# Mutating a minibinder against a Sulfolobaceae hydrogenase maturation protease

The target is a hydrogenase maturation protease from Sulfolobaceae, or possibly one domain of it.

Target sequence: MDLTGPPTLAALGYLYQGDYSIPLRAMEELRREGLEVLDLSLGAFKAASLLQHVSPSILVILTAERRGKRELRLYRPGGVVSPFSTWMEISTSVKAYYMDVDTFLKVSRSLGVLPDLTLVLECEVERDEGMELSQWGKECLRMMKEKAMELLRDTSVISTTPLRDLE

Starting binder, our first reference: SREERRRRMEAILEAARATAEKLRRFLEEAHAQILRRIREVEEAGEGNGERARRLRKYLAKLEIFMELAPRLGRDEARDIREKYAQ

Folding the sequences together gives this model.
């Protein structure tokens, strides 16, 4: 199987919620450097339509989430999701413009718009409110940009990137 | 050019239609799975229990969303056409 072309970068985050804004800040900084970065922070249907339109062969999602360990994570979404379990997530967790990365991955996988070759580059969230990043968030933003640019040049790490099951 | 802009709009509209069709299939499959699960619970004699009540709540929300989903698709198409009319 041939992998051709560079990956497509995308960002999933929230302004005004502290470190949850890291991916959107990374997107803006990368765009200023001339790179294309998709904005997936649009709500589930619009984000799915955008992925369907772009149809990337390799997708790298820049995001932030609270997992309890201060680190920058790189993983591939794994596991099988069912329409039943996905609807339960949608019906209990999605609000206006907020969608955490786990819900987004389940929905996009269930709709068949999530590329098979998807990497998630994820900063740990320490501060979850206000307009400013934590000190960790500033450091992780820097690391996220550097890693995203490395992935644009070389995606050989896909084969050794750990799976994280969606359930 | 105007023709390039029109072609771009049409490609985005087609992607939105494809996504709407995928959503419809997903909702129909989720609907079938919930109904099957409710029947299993009822056949097990637990039709008035907490599990059955929870499943019926999910079913009711899903049926409401299934009625609204085509409108969301039409609203998205309208937004796309308006964006490219400028």

Every structure and binding change here is a computational prediction, not a measurement.

## Ala11 to Leu

Problem: Which is predicted to bind more tightly, the Ala11 to Leu mutant or the reference?

Solution: The reference. Ala11, on the binder's first helix, only grazes target His53. The mutant cannot be placed reliably on the target, so its contacts offer no explanation.

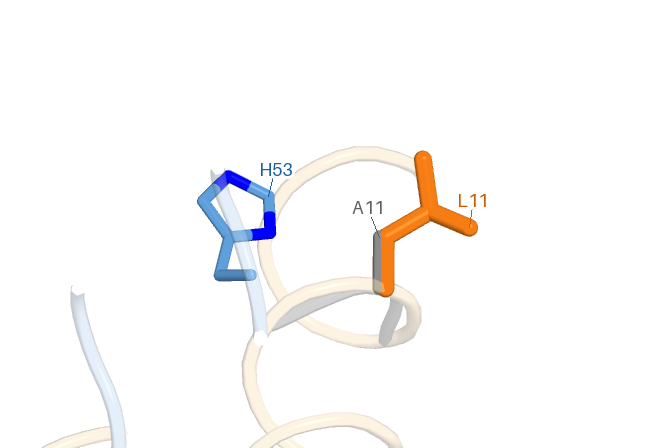
Ala11 to Leu beside target His53, with the old side chain gray, the new one orange and the target's residues blue. In every panel, a dashed line is a polar contact in that particular model; the description keeps to bonds found in a majority of the models.

## Phe26 to Arg

Problem: Does Phe26 to Arg undermine what the reference already does well?

Solution: Yes, predicted binding falls sharply. Phe26, on helix 1, nestles against target Pro83, Thr86, Ser110 and Leu111. The mutant's placement is uncertain, but burying a charge in this uncharged patch is probably costly.

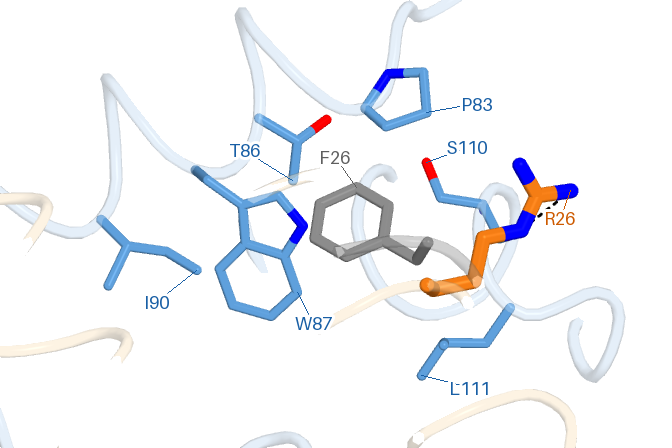
Phe26 to Arg among target Pro83, Thr86, Ser110 and Leu111.

## Phe26 to Leu

Problem: Before Phe26 to Leu goes on the order sheet, is it expected to hurt binding?

Solution: Yes, predicted binding suffers badly, and no dependable bound structure emerges. Leucine keeps the position hydrophobic, which suggests that the patch around target Pro83 and Leu111 also needs the ring's size or flat shape.

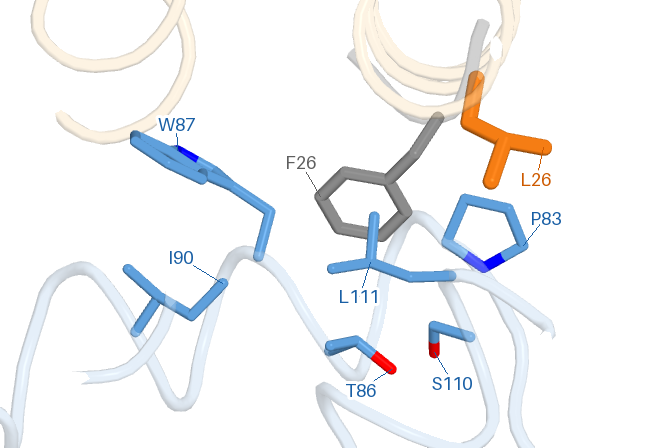
Phe26 to Leu, overlaid on the reference pose, among target Pro83, Thr86, Ser110 and Leu111.

## Ile34 to Asn

Problem: Is binding lost with Ile34 to Asn?

Solution: Yes, computed binding declines steeply. Ile34, on helix 1, rests against target Phe84. The model cannot position the mutant with confidence, but a polar amide is likely a poor partner for that nonpolar ring.

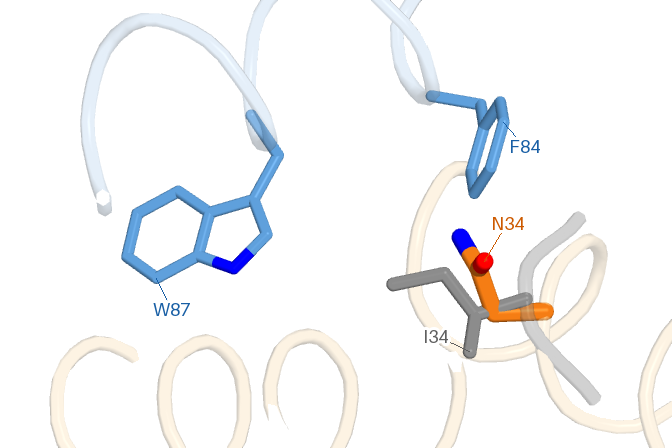
Ile34 to Asn, overlaid on the reference pose, near target Phe84 and Trp87.

## Asp79 to Gly

Problem: With Asp79 to Gly, does the binder become less sticky toward the target?

Solution: No, it is predicted to be about equally sticky. Asp79, on helix 2, only brushes target Lys46, and glycine makes no lasting contact, so little seems to be at stake. The reference keeps its aspartate.

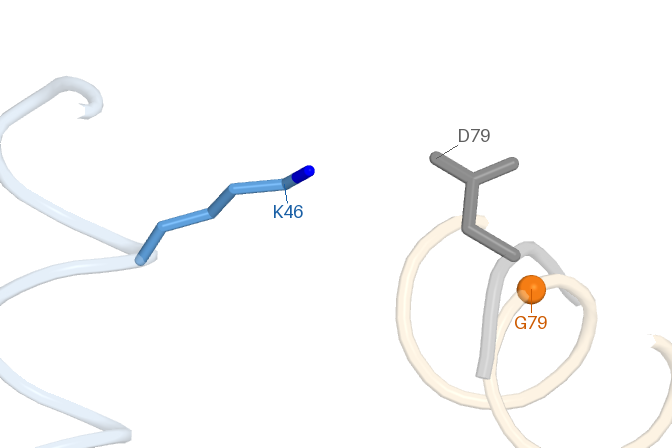
Asp79 to Gly near target Lys46.

## Ala16 to Tyr

Problem: If the Ala16 to Tyr mutant were made, would it lose grip?

Solution: Yes, its modelled grip loosens. Ala16, on helix 1, lies just within reach of target Phe45 and Ser49. A bulky ring may not fit there, though the mutant's pose is too uncertain to tell.

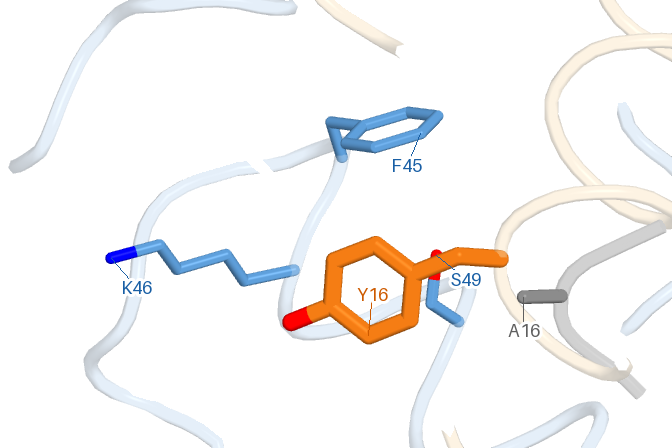
Ala16 to Tyr near target Phe45, Lys46 and Ser49.

## Leu62 to Ile

Problem: Compare the Leu62 to Ile mutant with the reference: which binds more tightly?

Solution: The reference, by a wide predicted margin. Leu62, on helix 2, leans on target Trp87, while the mutant finds no convincing pose. Isoleucine is the same size but branches nearer the backbone, which may spoil that fit or strain the helix.

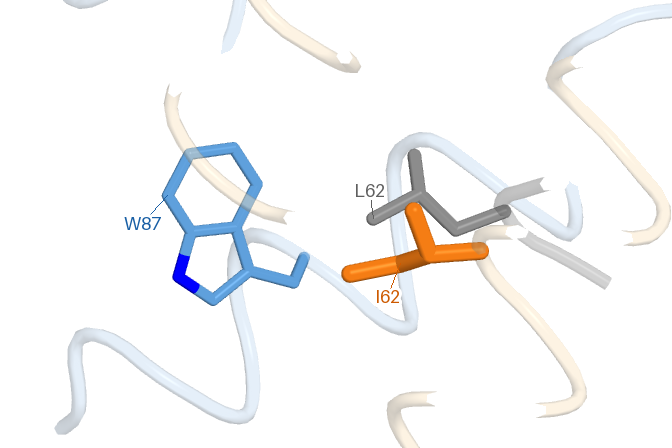
Leu62 to Ile beside target Trp87.

## Tyr58 to Phe

Problem: Does Tyr58 to Phe undermine the reference's hold on the target?

Solution: Yes, the predicted hold weakens. Tyr58, on helix 2, contacts target Met88 and Thr92, and its backbone hydrogen-bonds to target Trp87. Phenylalanine removes only the hydroxyl, which that bond does not use. Without a trustworthy mutant structure, the cause remains unclear.

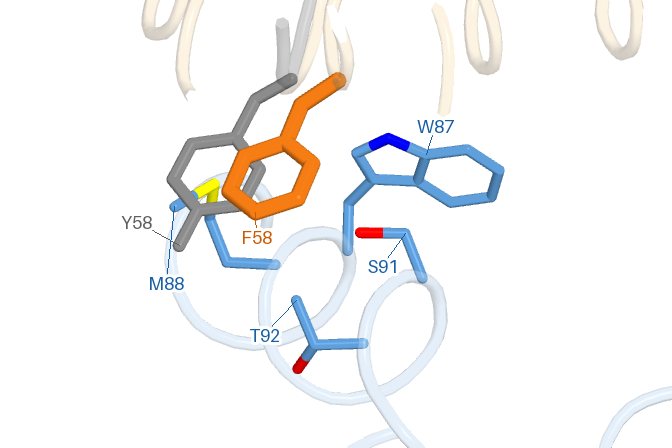
Tyr58 to Phe among target Trp87, Met88, Ser91 and Thr92.

## Ile12 to Glu

Problem: Before we order Ile12 to Glu, does it hurt binding?

Solution: No, it is predicted to help, and this mutant becomes the reference. Both side chains meet target His53 from helix 1. Elsewhere, binder Glu76 and Asp79 gain salt bridges to target Lys46. Binder Leu23 and Phe26 lose contact with target Phe45 and Leu111, respectively, and binder Tyr58 loses its backbone hydrogen bond. Glutamate may suit the polar histidine better, though the new salt bridges could also explain the gain.

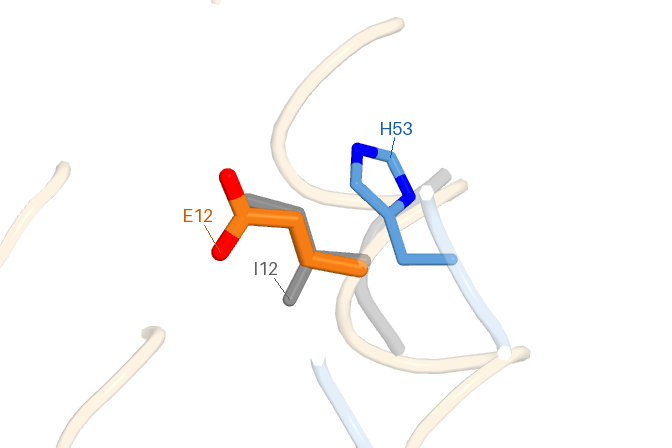
Ile12 to Glu beside target His53.

## Glu76 to Phe

Problem: Is binding lost with Glu76 to Phe?

Solution: Yes, predicted binding declines. Glu76, on helix 2, touches target Phe45 and forms a salt bridge with target Lys46. Phenylalanine contacts both, plus target Ser49, but cannot pair charges. Binder Leu72 also leaves target Phe45. These losses apparently outweigh added packing by binder Leu23, Phe26 and Arg37.

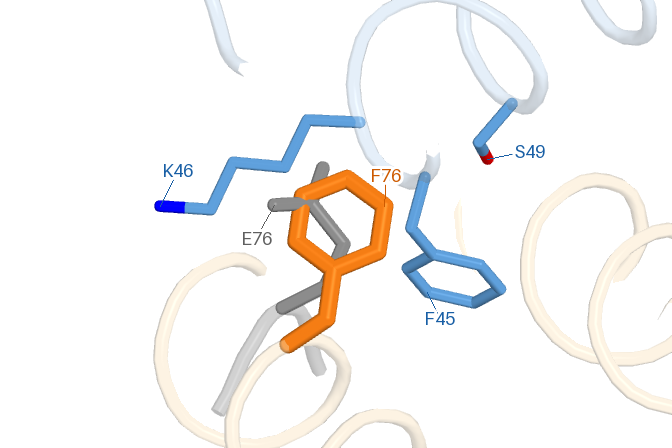
Glu76 to Phe near target Phe45, Lys46 and Ser49.

## Ala18 to Ile

Problem: Does Ala18 to Ile make the binder less sticky?

Solution: No, it becomes far stickier in the model, and Ile18 joins Glu12 in the reference. On helix 1, alanine and isoleucine both touch target Gln52, but the larger side chain plausibly covers more of it. Binder Arg37 also picks up target Phe84. These modest changes only partly explain so large a gain.

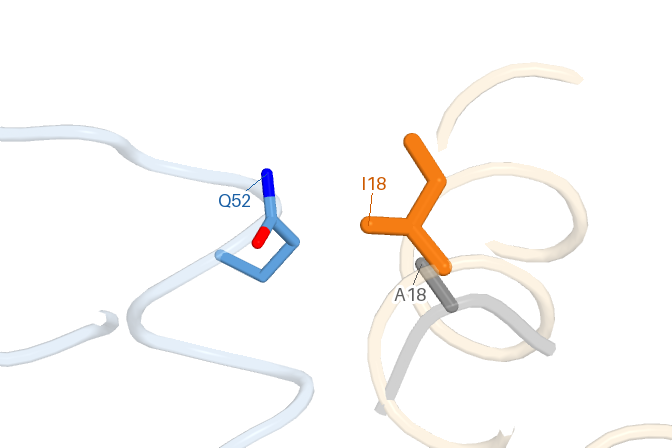
Ala18 to Ile beside target Gln52.

## Leu55 to Arg

Problem: Would the Leu55 to Arg mutant lose grip on the target?

Solution: Yes, its predicted grip loosens greatly. Leu55, on helix 2, shares target Phe84 with binder Ile34. No reliable complex emerges for the mutant, but a long, charged side chain probably disrupts this hydrophobic cluster.

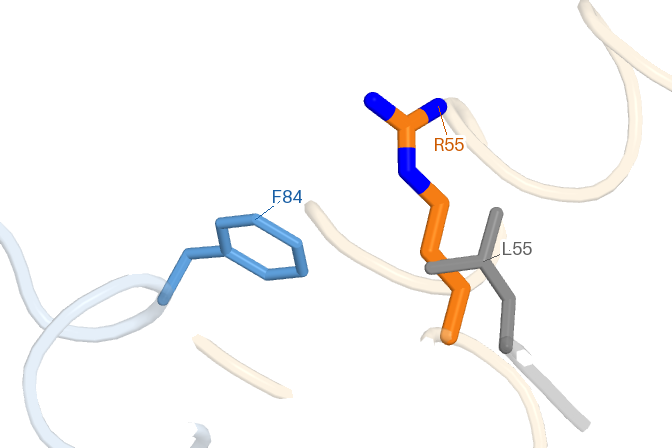
Leu55 to Arg, overlaid on the reference pose, beside target Phe84.

## Lys57 to Trp

Problem: Which binds more tightly, the Lys57 to Trp mutant or the reference?

Solution: The mutant is predicted to, so Trp57 is carried forward. Lys57, on helix 2, has no stable partner on the target, whereas tryptophan lies against target Ser91. Binder Lys61 adds packing on that serine, as does binder Glu76 on target Lys46. The broad ring likely extends the interface over surface that lysine leaves unused.

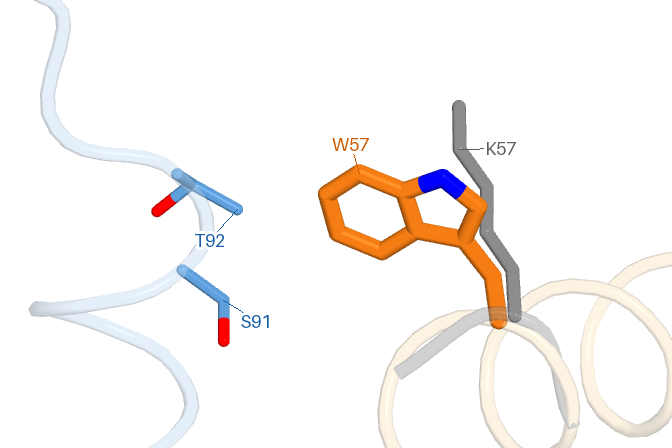
Lys57 to Trp near target Ser91 and Thr92.

## Ala16 to Met

Problem: Does Ala16 to Met undermine what the reference does well?

Solution: Yes, computed binding weakens. In this reference, the Ala16 backbone hydrogen-bonds to target Ser49. Methionine contacts target Phe45 instead, while binder Leu27 leaves target Trp87 and binder Glu76 loses its salt bridge. As with tyrosine, extra bulk may keep helix 1 from seating properly.

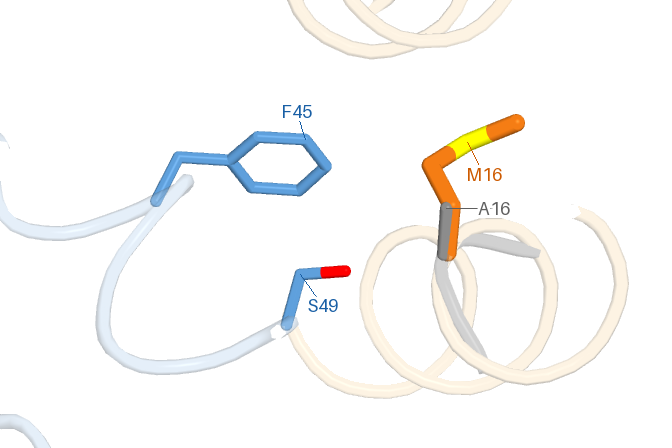
Ala16 to Met near target Phe45 and Ser49.

## Thr19 to Met

Problem: Before Thr19 to Met goes on order, does it hurt binding?

Solution: Yes, predicted binding suffers severely. Thr19, on helix 1, fits against target Phe45, Ala48 and Ser49. Methionine gives up Phe45 and reaches target Gln52 and Leu111. Binder Ala15, Ala16 and Ala20 also lose contacts, suggesting that the longer side chain wedges this stretch away.

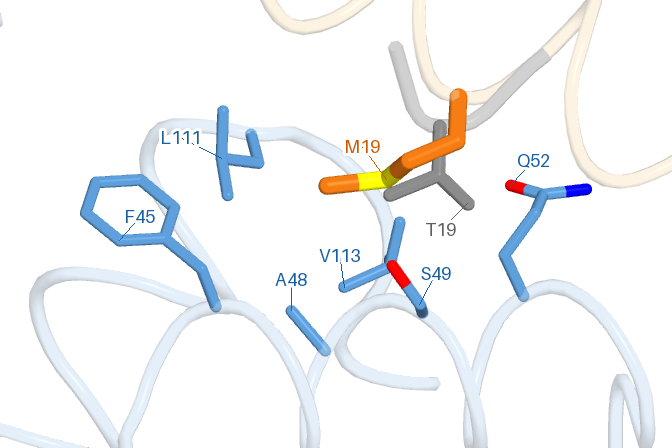
Thr19 to Met among target Phe45, Ala48, Ser49, Gln52 and Leu111.

## Gln33 to Trp

Problem: Is binding lost with Gln33 to Trp?

Solution: Yes, modelled binding drops heavily. Gln33, on helix 1, touches target Pro83 and Phe84 and hydrogen-bonds to the latter's backbone. Tryptophan keeps only the Phe84 packing, and binder Ala16, Leu23 and Arg37 lose contacts too. A large ring seems a poor substitute for a well-placed amide.

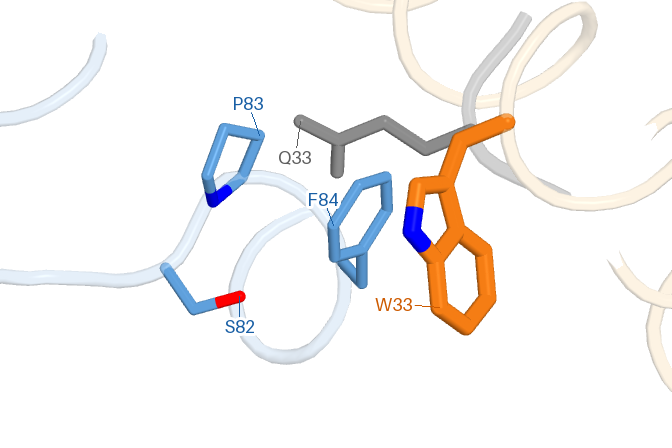
Gln33 to Trp near target Ser82, Pro83 and Phe84.

## Ala30 to Phe

Problem: With Ala30 to Phe, does the binder become less sticky?

Solution: Yes, it is predicted to be much less sticky. Ala30, on helix 1, sits against target Pro83. Phenylalanine adds target Phe84 and Trp87, and helix 2 gains contacts with target Phe84 and Val94. However, binder Ala16 and Lys22 lose hydrogen bonds, and binder Leu23 leaves target Phe45. The ring probably tilts the binder out of its closer fit.

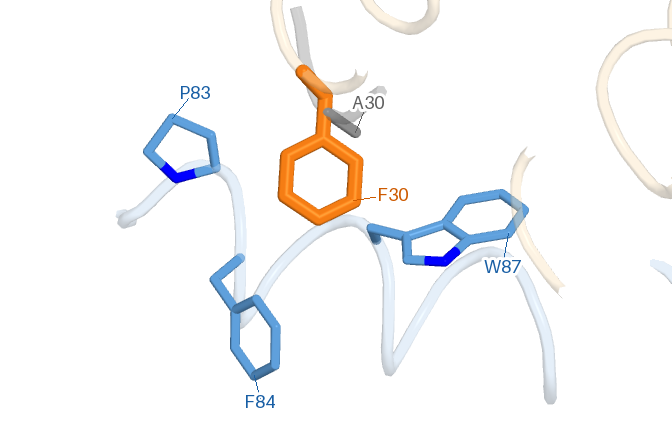
Ala30 to Phe among target Pro83, Phe84 and Trp87.

## The final reference

The best design combines Ile12 to Glu, Ala18 to Ile and Lys57 to Trp. Its predicted binding is far better than the starting binder's, and its interface is modelled with confidence.

Final binder: SREERRRRMEAELEAARITAEKLRRFLEEAHAQILRRIREVEEAGEGNGERARRLRWYLAKLEIFMELAPRLGRDEARDIREKYAQ

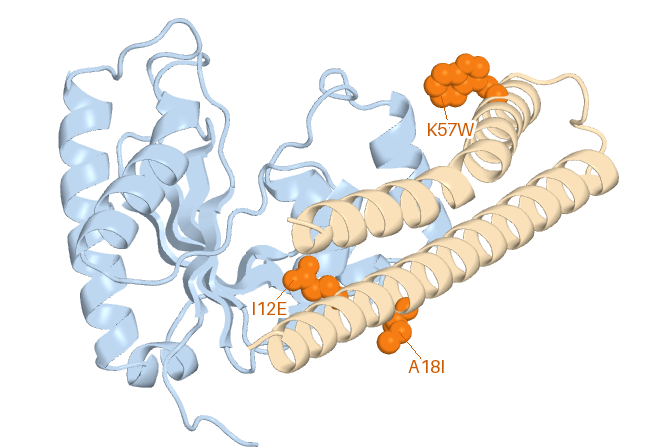
The final complex, with the target pale blue, the binder pale orange and the mutated side chains as orange spheres.

## What this target wants

The predictions favor a precisely shaped hydrophobic core: an aromatic Phe26 against target Pro83 and Leu111, nonpolar Ile34 and Leu55 around target Phe84, and Leu62 on target Trp87, with tyrosine preferred at binder position 58. They also favor keeping polar pairings, with binder Gln33 bonded to the target Phe84 backbone and binder Glu76 matched to target Lys46.

Around that core, the model prefers glutamate at binder position 12 beside target His53, isoleucine at 18 over target Gln52, and tryptophan at 57 against target Ser91.

The predictions argue against charged or polar replacements in the hydrophobic core, and even against conservative swaps at binder positions 26 and 62. They favor keeping binder Ala16, Thr19 and Ala30 small, since larger side chains there can gain contacts of their own while costing others across the interface.